Client: How does a small protein grip a surface where arginines and polar side chains are interspersed with a few hydrophobic ones? That is the problem at this site on an ArsR/SmtB family transcription factor from Nocardiopsis.

The target is: MDRTHLDERSDEAVSGRPSSPGAEPAYSPERADDIASLLKAAADPTRLRLLHAIATAPGGQAYVQDLVATLEVSQPTASHHLRKLLDAGLLERRREGKRSWYSLSTDRGSALRDLLGLSDTST

The starting 90-residue minibinder is: NDLEEIKEQLKEVKKRVKKLEKKFKKAKKADDFEKVEDAAEDLLFEADILYDFVYDKITNSKLIKEFDKFLAEKEEELKFVKTVAKARAQ

Modelled complex:
Amino acid sequence: MDRTHLDERSDEAVSGRPSSPGAEPAYSPERADDIASLLKAAADPTRLRLLHAIATAPGGQAYVQDLVATLEVSQPTASHHLRKLLDAGLLERRREGKRSWYSLSTDRGSALRDLLGLSDTST
Amino acid sequence: NDLEEIKEQLKEVKKRVKKLEKKFKKAKKADDFEKVEDAAEDLLFEADILYDFVYDKITNSKLIKEFDKFLAEKEEELKFVKTVAKARAQ
């Protein structure tokens, strides 16, 4: 008989971790670079407006033509910034039938939404 | 109407591709090629958005095929420019 909850420790043998560690690992240079690149990608007034419009859209996703109309920017301008946000991993694009939808990515986009306070469901 | 808006956007894409190809021919420095590559990426992305617009708004299958073919031709031209510009920007 095995009690699997008692044996879930096999990944704990990741070894090398001292049994009495001195301190938690410092914020890694790689993590700092990643977050900085994320913030640099979002640091643009038009991009912030796009992120907000997408985050507050019904269902958390938006069609590009609605974004163009809402922000009153040209389609080339909207396209440019959407591409930069996609390249940075802040957005996801999904093609469903004859439409493409943009939403905040579940990892980097959600983190940025929370950081910037882009939720507006308060009344 | 939507058809006229799509036609106008397709004409604008054609003009911008032509201008980009001129810039590509004149490019000499790595910075020039980086700008050409970035502009090609913008146009490729815009072409994808126009595919969405065509398929969302146009119901005539003959027109969809014509616009799809036009966009595919421009994407092929842009992919070539992007690839070469990326290599020369190194």
């Amino acid at each position: 008989m095995d009690r699997t909850h008692l044996d879930e420790r096999s990944d704990e043998a990741v070894s090398g971790r001292p049994s009495s560690p001195g301190a938690e690992p410092a914020y890694s240079p790689e993590r700092a670079d990643d977050i900085a690149s994320l913030l640099k990608a979002a640091a643009d007034p038009t991009r912030l407006r796009l992120l907000h419009a997408i985050a507050t859209a019904p269902g958390g996703q938006a069609y590009v033509q609605d974004l163009v109309a809402t922000l009153e920017v040209s389609q080339p301008t909207a396209s440019h910034h959407l591409r930069k946000l996609l390249d940075a991993g802040l957005l996801e694009r999904r093609r469903e039938g004859k439409r493409s939808w943009y939403s905040l990515s579940t990892d980097r986009g959600s983190a940025l939404r929370d950081l910037l306070g882009l939720s507006d469901t308060s009344t | 109407n939507d058809l006229e808006e799509i036609k106008e956007q397709l004409k604008e894409v054609k003009k911008r591709v032509k201008k980009l190809e001129k810039k590509f021919k004149k490019a000499k420095k790595a910075d020039d090629f980086e700008k050409v590559e970035d502009a090609a990426e913008d146009l490729l992305f815009e072409a994808d958005i126009l595919y969405d617009f065509v398929y969302d708004k146009i119901t005539n299958s003959k027109l969809i095929k014509e616009f799809d073919k036009f966009l595919a031709e421009k994407e092929e031209e842009l992919k070539f420019v992007k690839t070469v510009a990326k290599a020369r920007a190194q």

Consultant: It has to cover nonpolar surface while giving buried polar groups partners to replace water. All structures and binding effects here are computed predictions, not laboratory measurements.

Client: What do the binder mutations Y51L and D52S do?

Consultant: Predicted affinity rises, and this becomes the best design so far. The starting binder has no reliable placement on the target. Now, on binder helix 2, Ser52 hydrogen-bonds to the backbone of target Lys98, a residue that Leu51 just brushes. Either mutation could be responsible.

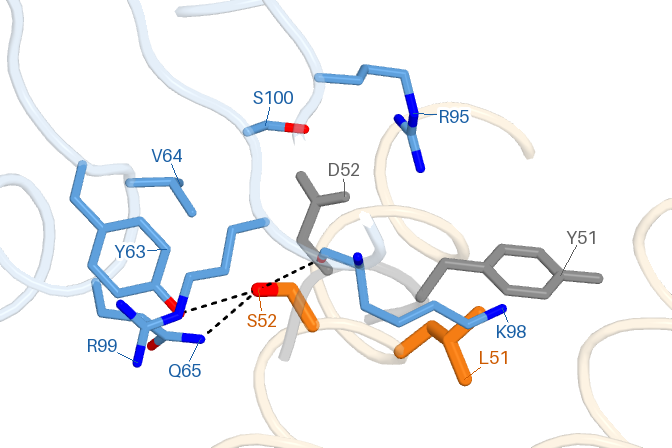
Y51L and D52S near target Lys98, Arg99 and Ser100, with old side chains gray, new ones orange and target residues blue. Each close-up shows one of several predicted models, with close polar atoms joined by dashes; only those that persist from model to model count as bonds in the text.

Client: What about adding D38Y and F45Y?

Consultant: Predicted affinity falls sharply, so neither stays. Binder Asp38 forms salt bridges with target Arg83 and Lys84, while Phe45 rests against target Ser79, Leu82, Arg83, Leu86 and Tyr102. With the tyrosines, no convincing complex emerges. Losing the charge or burying a hydroxyl may be costly.

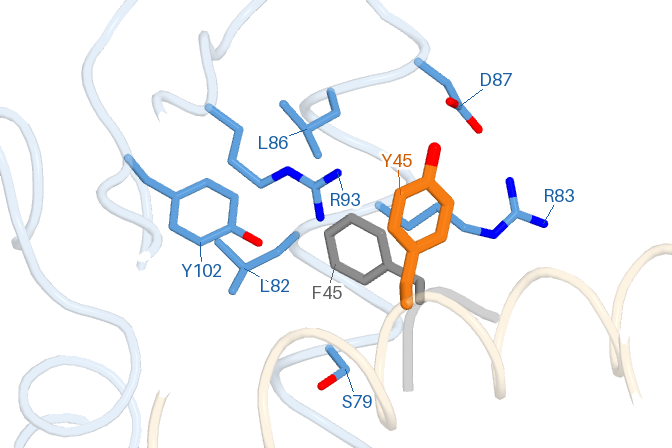
F45Y beside target Leu82, Arg83, Leu86 and Tyr102.

Client: And K18N with D48E?

Consultant: That design is a poorer predicted binder and is set aside. Binder position 18, on helix 1, has no lasting target contact either way, and Glu48 keeps Asp48's salt bridges to target Arg93 and Arg95. The contacts don't explain the decline.

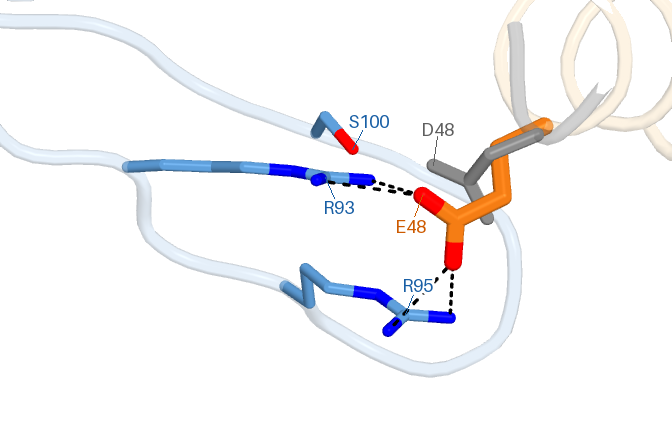
D48E with target Arg93, Arg95 and Ser100.

Client: How do E41P and L50M fare?

Consultant: The pair is predicted to be very harmful. In the best design so far, Glu41 forms a salt bridge with target Arg83 and Leu50 grazes target Gln75; the variant cannot be placed reliably. Proline lacks a backbone amide hydrogen and may distort helix 2, though methionine could contribute.

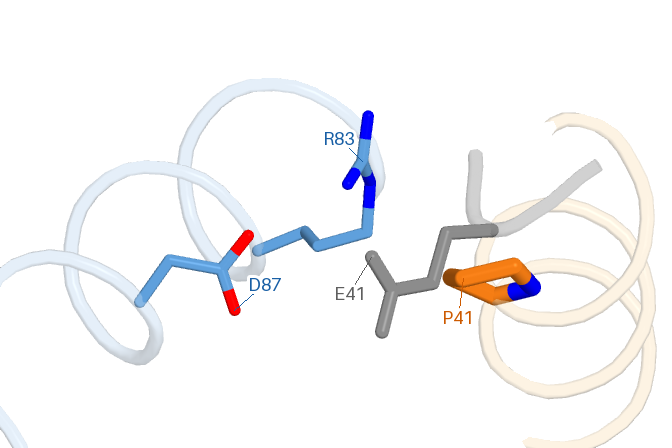
E41P near target Arg83 and Asp87.

Client: What happens with A39T and L50N?

Consultant: The design is predicted to bind far more weakly. No dependable complex remains, although binder Ala39 has no regular target contact to lose and Leu50 only a marginal one. Both replacements favor helices less, so helix 2 may be destabilized.

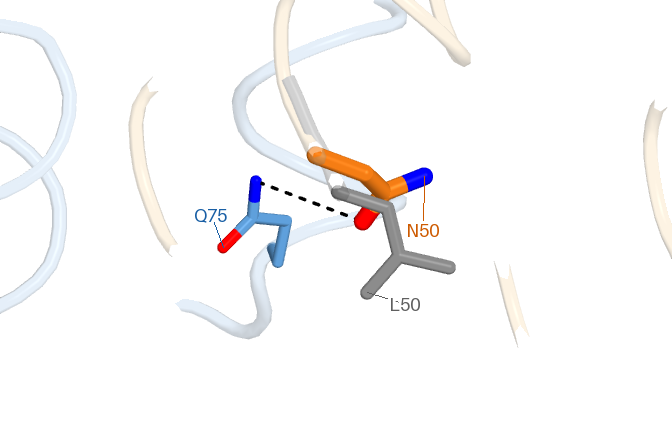
L50N beside target Gln75.

Client: And E41S with Y55V?

Consultant: Predicted affinity is about unchanged, and they aren't adopted. Binder Ser41 still touches target Arg83, giving up the salt bridge but also a likely repulsion from target Asp87, effects that may cancel. Val55 lies against target Lys98 as Tyr55 does, now joined by binder Leu51.

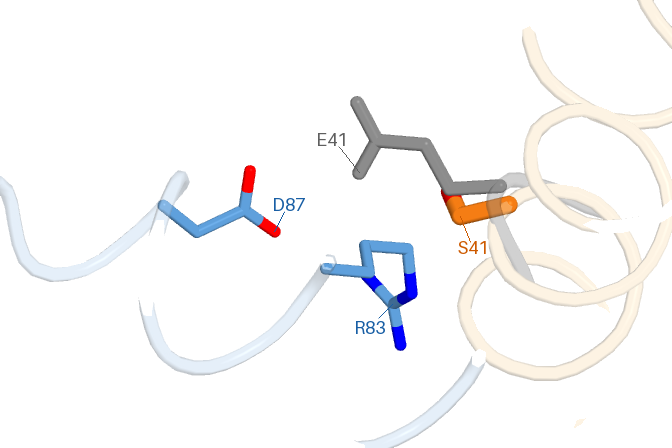
E41S with target Arg83 and Asp87.

Client: What if D48E comes with D68A?

Consultant: Predicted affinity falls steeply. The binder has no trustworthy placement, so the fate of its salt bridges to target Arg93 and Arg95 is unclear. Asp68, on binder helix 3, has no persistent target contact at this stage, leaving the loss unexplained.

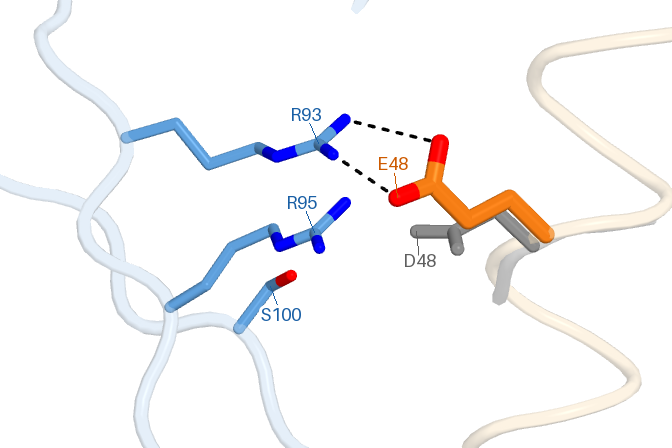
D48E near target Arg93, Arg95 and Ser100.

Client: How about Q9N and F45I?

Consultant: This is a far better predicted binder and becomes the best design so far. Binder position 9 skims target Gln75 before and after. Ile45 keeps the contacts with target Ser79, Leu82 and Arg83, but not Leu86 or Tyr102. Binder Arg16, Asp38 and Asp42 gain contacts with target Pro76, Arg83 and Ser79, respectively, although salt bridges to target Lys84 and Arg93 disappear. The smaller hydrophobic side chain may let helix 2 seat better, but its effect isn't isolated.

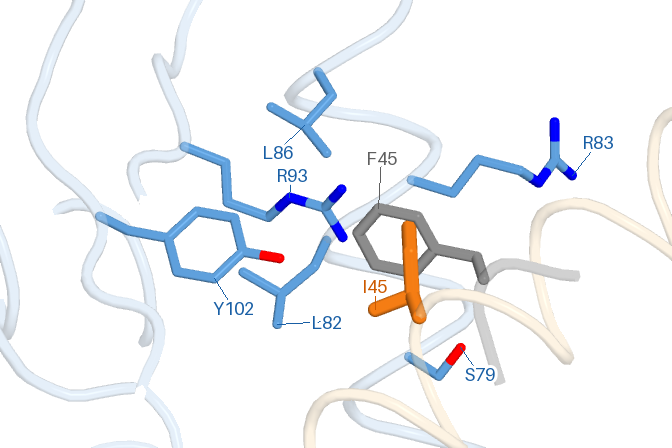
F45I among target Ser79, Leu82, Arg83 and Leu86.

Client: From there, what do I45N and D68Q do?

Consultant: Together they are predicted to be severely harmful, leaving no credible complex. Asparagine puts a polar amide where binder Ile45 covers target Leu82, and glutamine removes the charge that binder Asp68 now pairs with target Lys98. Either loss could matter.

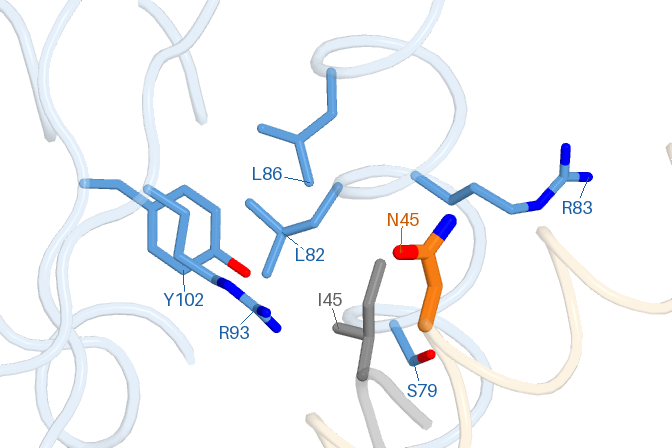
I45N, laid onto the earlier design's pose, near target Ser79, Leu82 and Arg83.

Client: And D38A with D42E?

Consultant: Predicted affinity falls. Binder Asp38 holds target Arg83 through a salt bridge, a backbone hydrogen bond and packing, whereas Ala38 hardly reaches it. Glu42 preserves Asp42's links to target His80 and Arg83 but loses the backbone hydrogen bond to Ser79. Other contacts along helix 2 vanish too, suggesting a shift in fit.

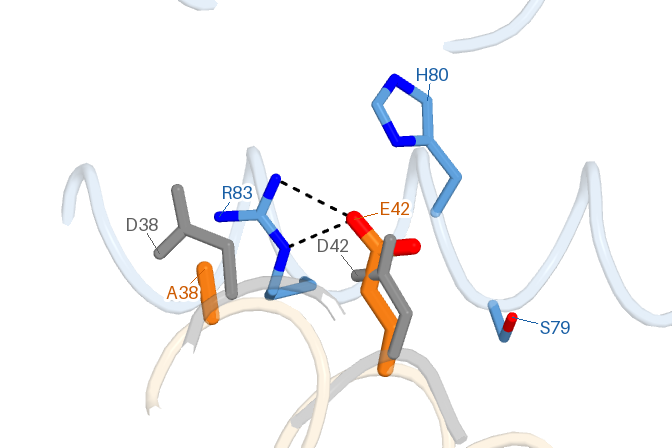
D38A and D42E beside target Ser79, His80 and Arg83.

Client: What comes of D42Q and I49T?

Consultant: A much poorer predicted binder. Its Gln42 still touches target His80 and Arg83, but without Asp42's salt bridge or hydrogen bonds. Its Thr49 hydrogen-bonds to target Ser79 yet loses Ile49's contact with target Val68. The new bond apparently cannot repay the lost charge pairing and nonpolar cover.

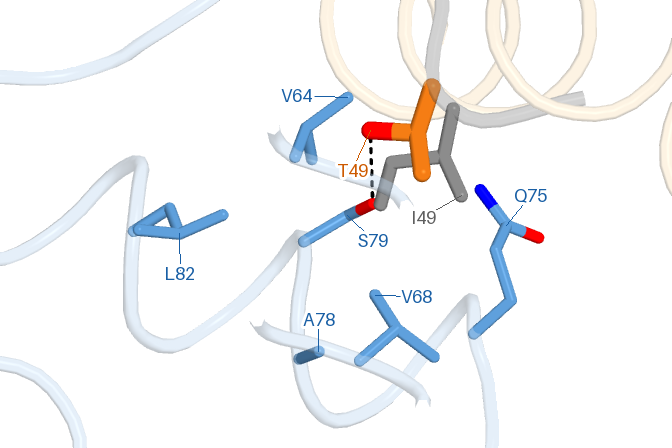
I49T among target Val64, Val68, Gln75 and Ser79.

Client: What about I45A and L50I?

Consultant: That design is predicted to bind much more weakly, with no well-defined placement. Alanine is probably too small to replace binder Ile45 against target Ser79, Leu82 and Arg83. Isoleucine's branching may also disturb the contact binder Leu50 makes with target Gln75.

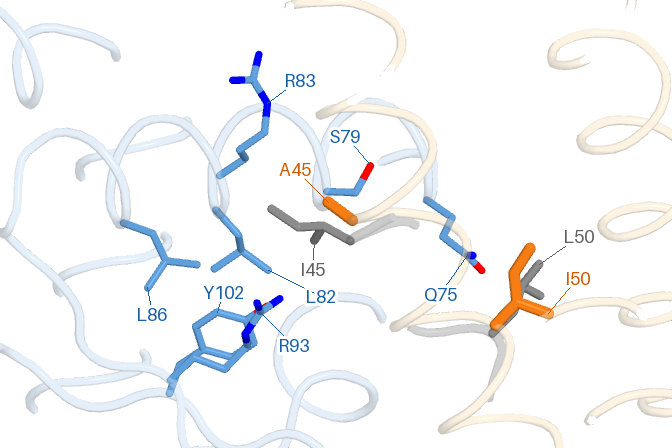
I45A and L50I with target Gln75, Ser79, Leu82 and Arg83.

Client: And N9S with S52N?

Consultant: The combination is predicted to be harmful. Binder position 9 stays at the fringe of target Gln75. Asn52 retains Ser52's hydrogen bond to the backbone of target Ser100, but leans on target Val64 and Arg99 instead of Gln65, which also loses contact with binder Asp56. The larger side chain may fit less comfortably.

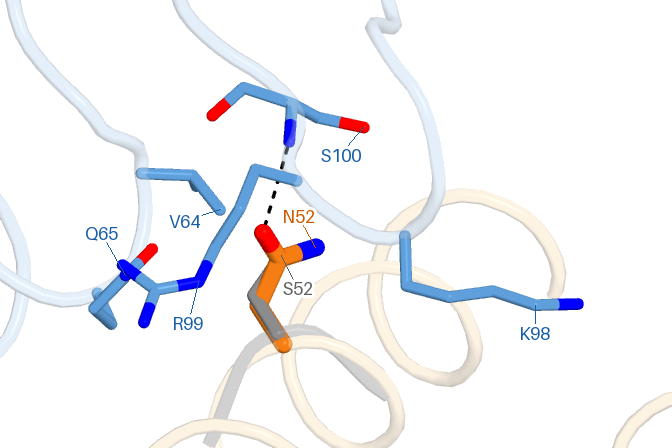
S52N near target Val64, Gln65, Arg99 and Ser100.

Client: How does D48E do alongside F67L?

Consultant: The design is predicted to bind more tightly and becomes the best design so far. Binder Asp48 pairs with target Arg95 and hydrogen-bonds to Ser100. Glu48 pairs with target Arg93 instead, and both hydrogen-bonds to and nestles against Ser100 and Tyr102. Extra reach may help in this background, although the earlier designs containing D48E lose ground. Binder position 67 has no stable target contact either way, but could act through the fold.

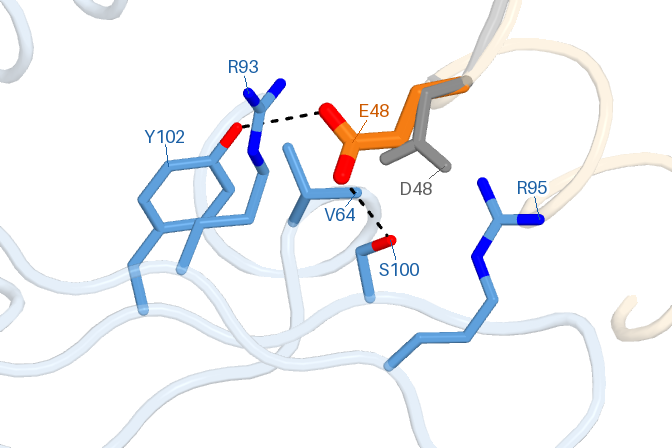
D48E among target Arg93, Arg95, Ser100 and Tyr102.

Client: What does adding K82V and V84I do?

Consultant: It is predicted to be harmless but no real gain, so neither is kept. Both positions are on binder helix 3, with no sustained target contact before or after. Binder Glu41 switches its salt bridge from target Arg93 to Arg83, approaching Asp87.

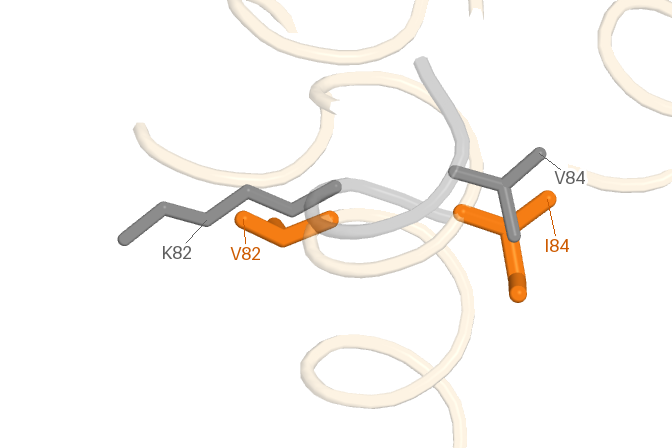
K82V and V84I, with no target residue close enough to draw.

Client: And R16V with D38Y?

Consultant: Predicted affinity holds roughly level, and the best design so far stands. Binder Val16 loses Arg16's contact with target Pro76, while Tyr38 lies against target Arg83 without Asp38's salt bridge or hydrogen bond. That charge thus looks dispensable here, which casts suspicion on F45Y in the earlier pairing.

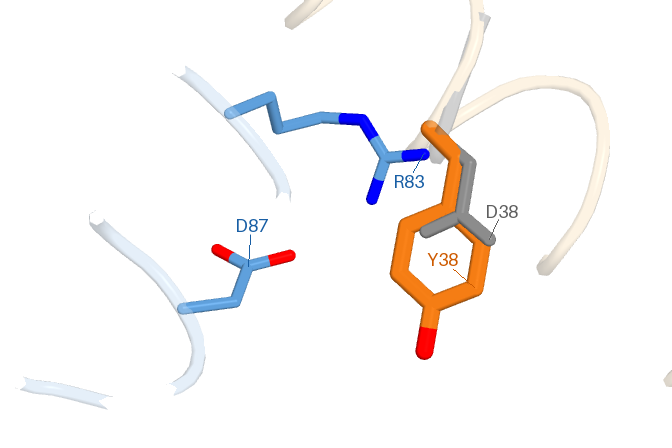
D38Y beside target Arg83 and Asp87.

Client: What about N9Y and F53G?

Consultant: Predicted affinity falls a long way. Binder Tyr9 touches target Gln75 as Asn9 does, but Gly53 loses all of Phe53's packing against target Gln65, Val68 and Gln75. Binder Leu50 also leaves Gln75. Glycine probably opens a gap and loosens the helix.

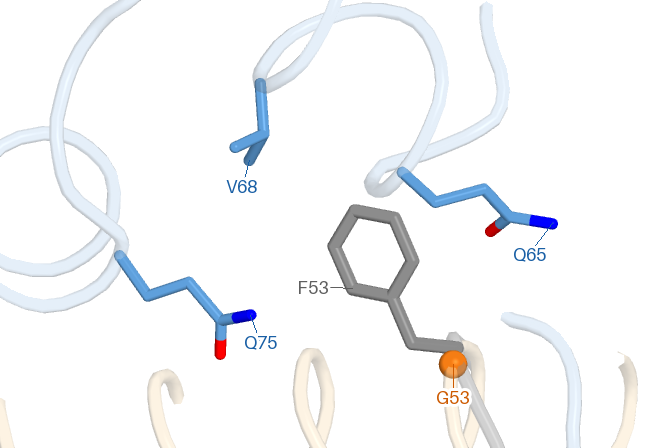
F53G near target Gln65, Val68 and Gln75.

Client: Which design comes out best overall?

Consultant: The one carrying Q9N, F45I, D48E, Y51L, D52S and F67L. It is a far better predicted binder than the start, with a confidently modelled interface.

Its sequence is: NDLEEIKENLKEVKKRVKKLEKKFKKAKKADDFEKVEDAAEDLLIEAEILLSFVYDKITNSKLIKELDKFLAEKEEELKFVKTVAKARAQ

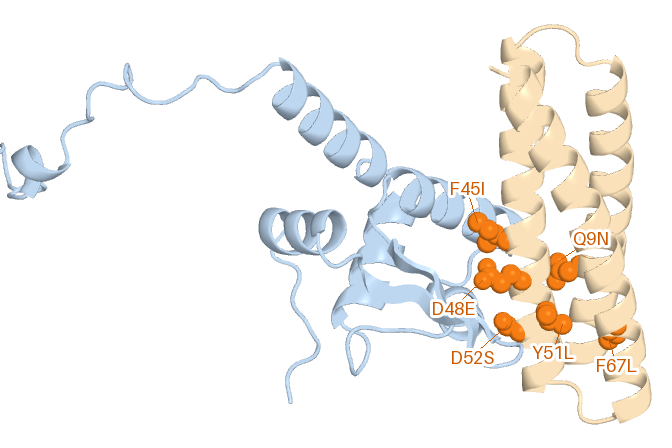
The whole final complex, with the target pale blue, the binder pale orange and side chains that differ from the start as orange spheres.

Client: So what does this target want from a binder?

Consultant: The predictions favor one main helix with hydrophobic anchors bordered by acids. Binder Ile45 supplies a medium-sized nonpolar side chain against target Leu82, while Ile49 and aromatic Phe53 cover the patch around target Val68, and Leu50 meets target Gln75.

Among the binder's acids, Asp42 engages target His80 and Arg83, and Glu48 reaches target Arg93, Ser100 and Tyr102, though its benefit appears to depend on context. Asp56 and Asp68 pair with target Arg99 and Lys98, respectively. A small polar residue seems to suit binder position 52, while the charges at 38 and 41 look negotiable.

The predictions disfavor designs with proline or glycine in this helix, polar or tiny replacements for its anchors, substitutions at Leu50, or a neutral residue at 42. Since the mutations all come in pairs, each single-position preference remains an inference.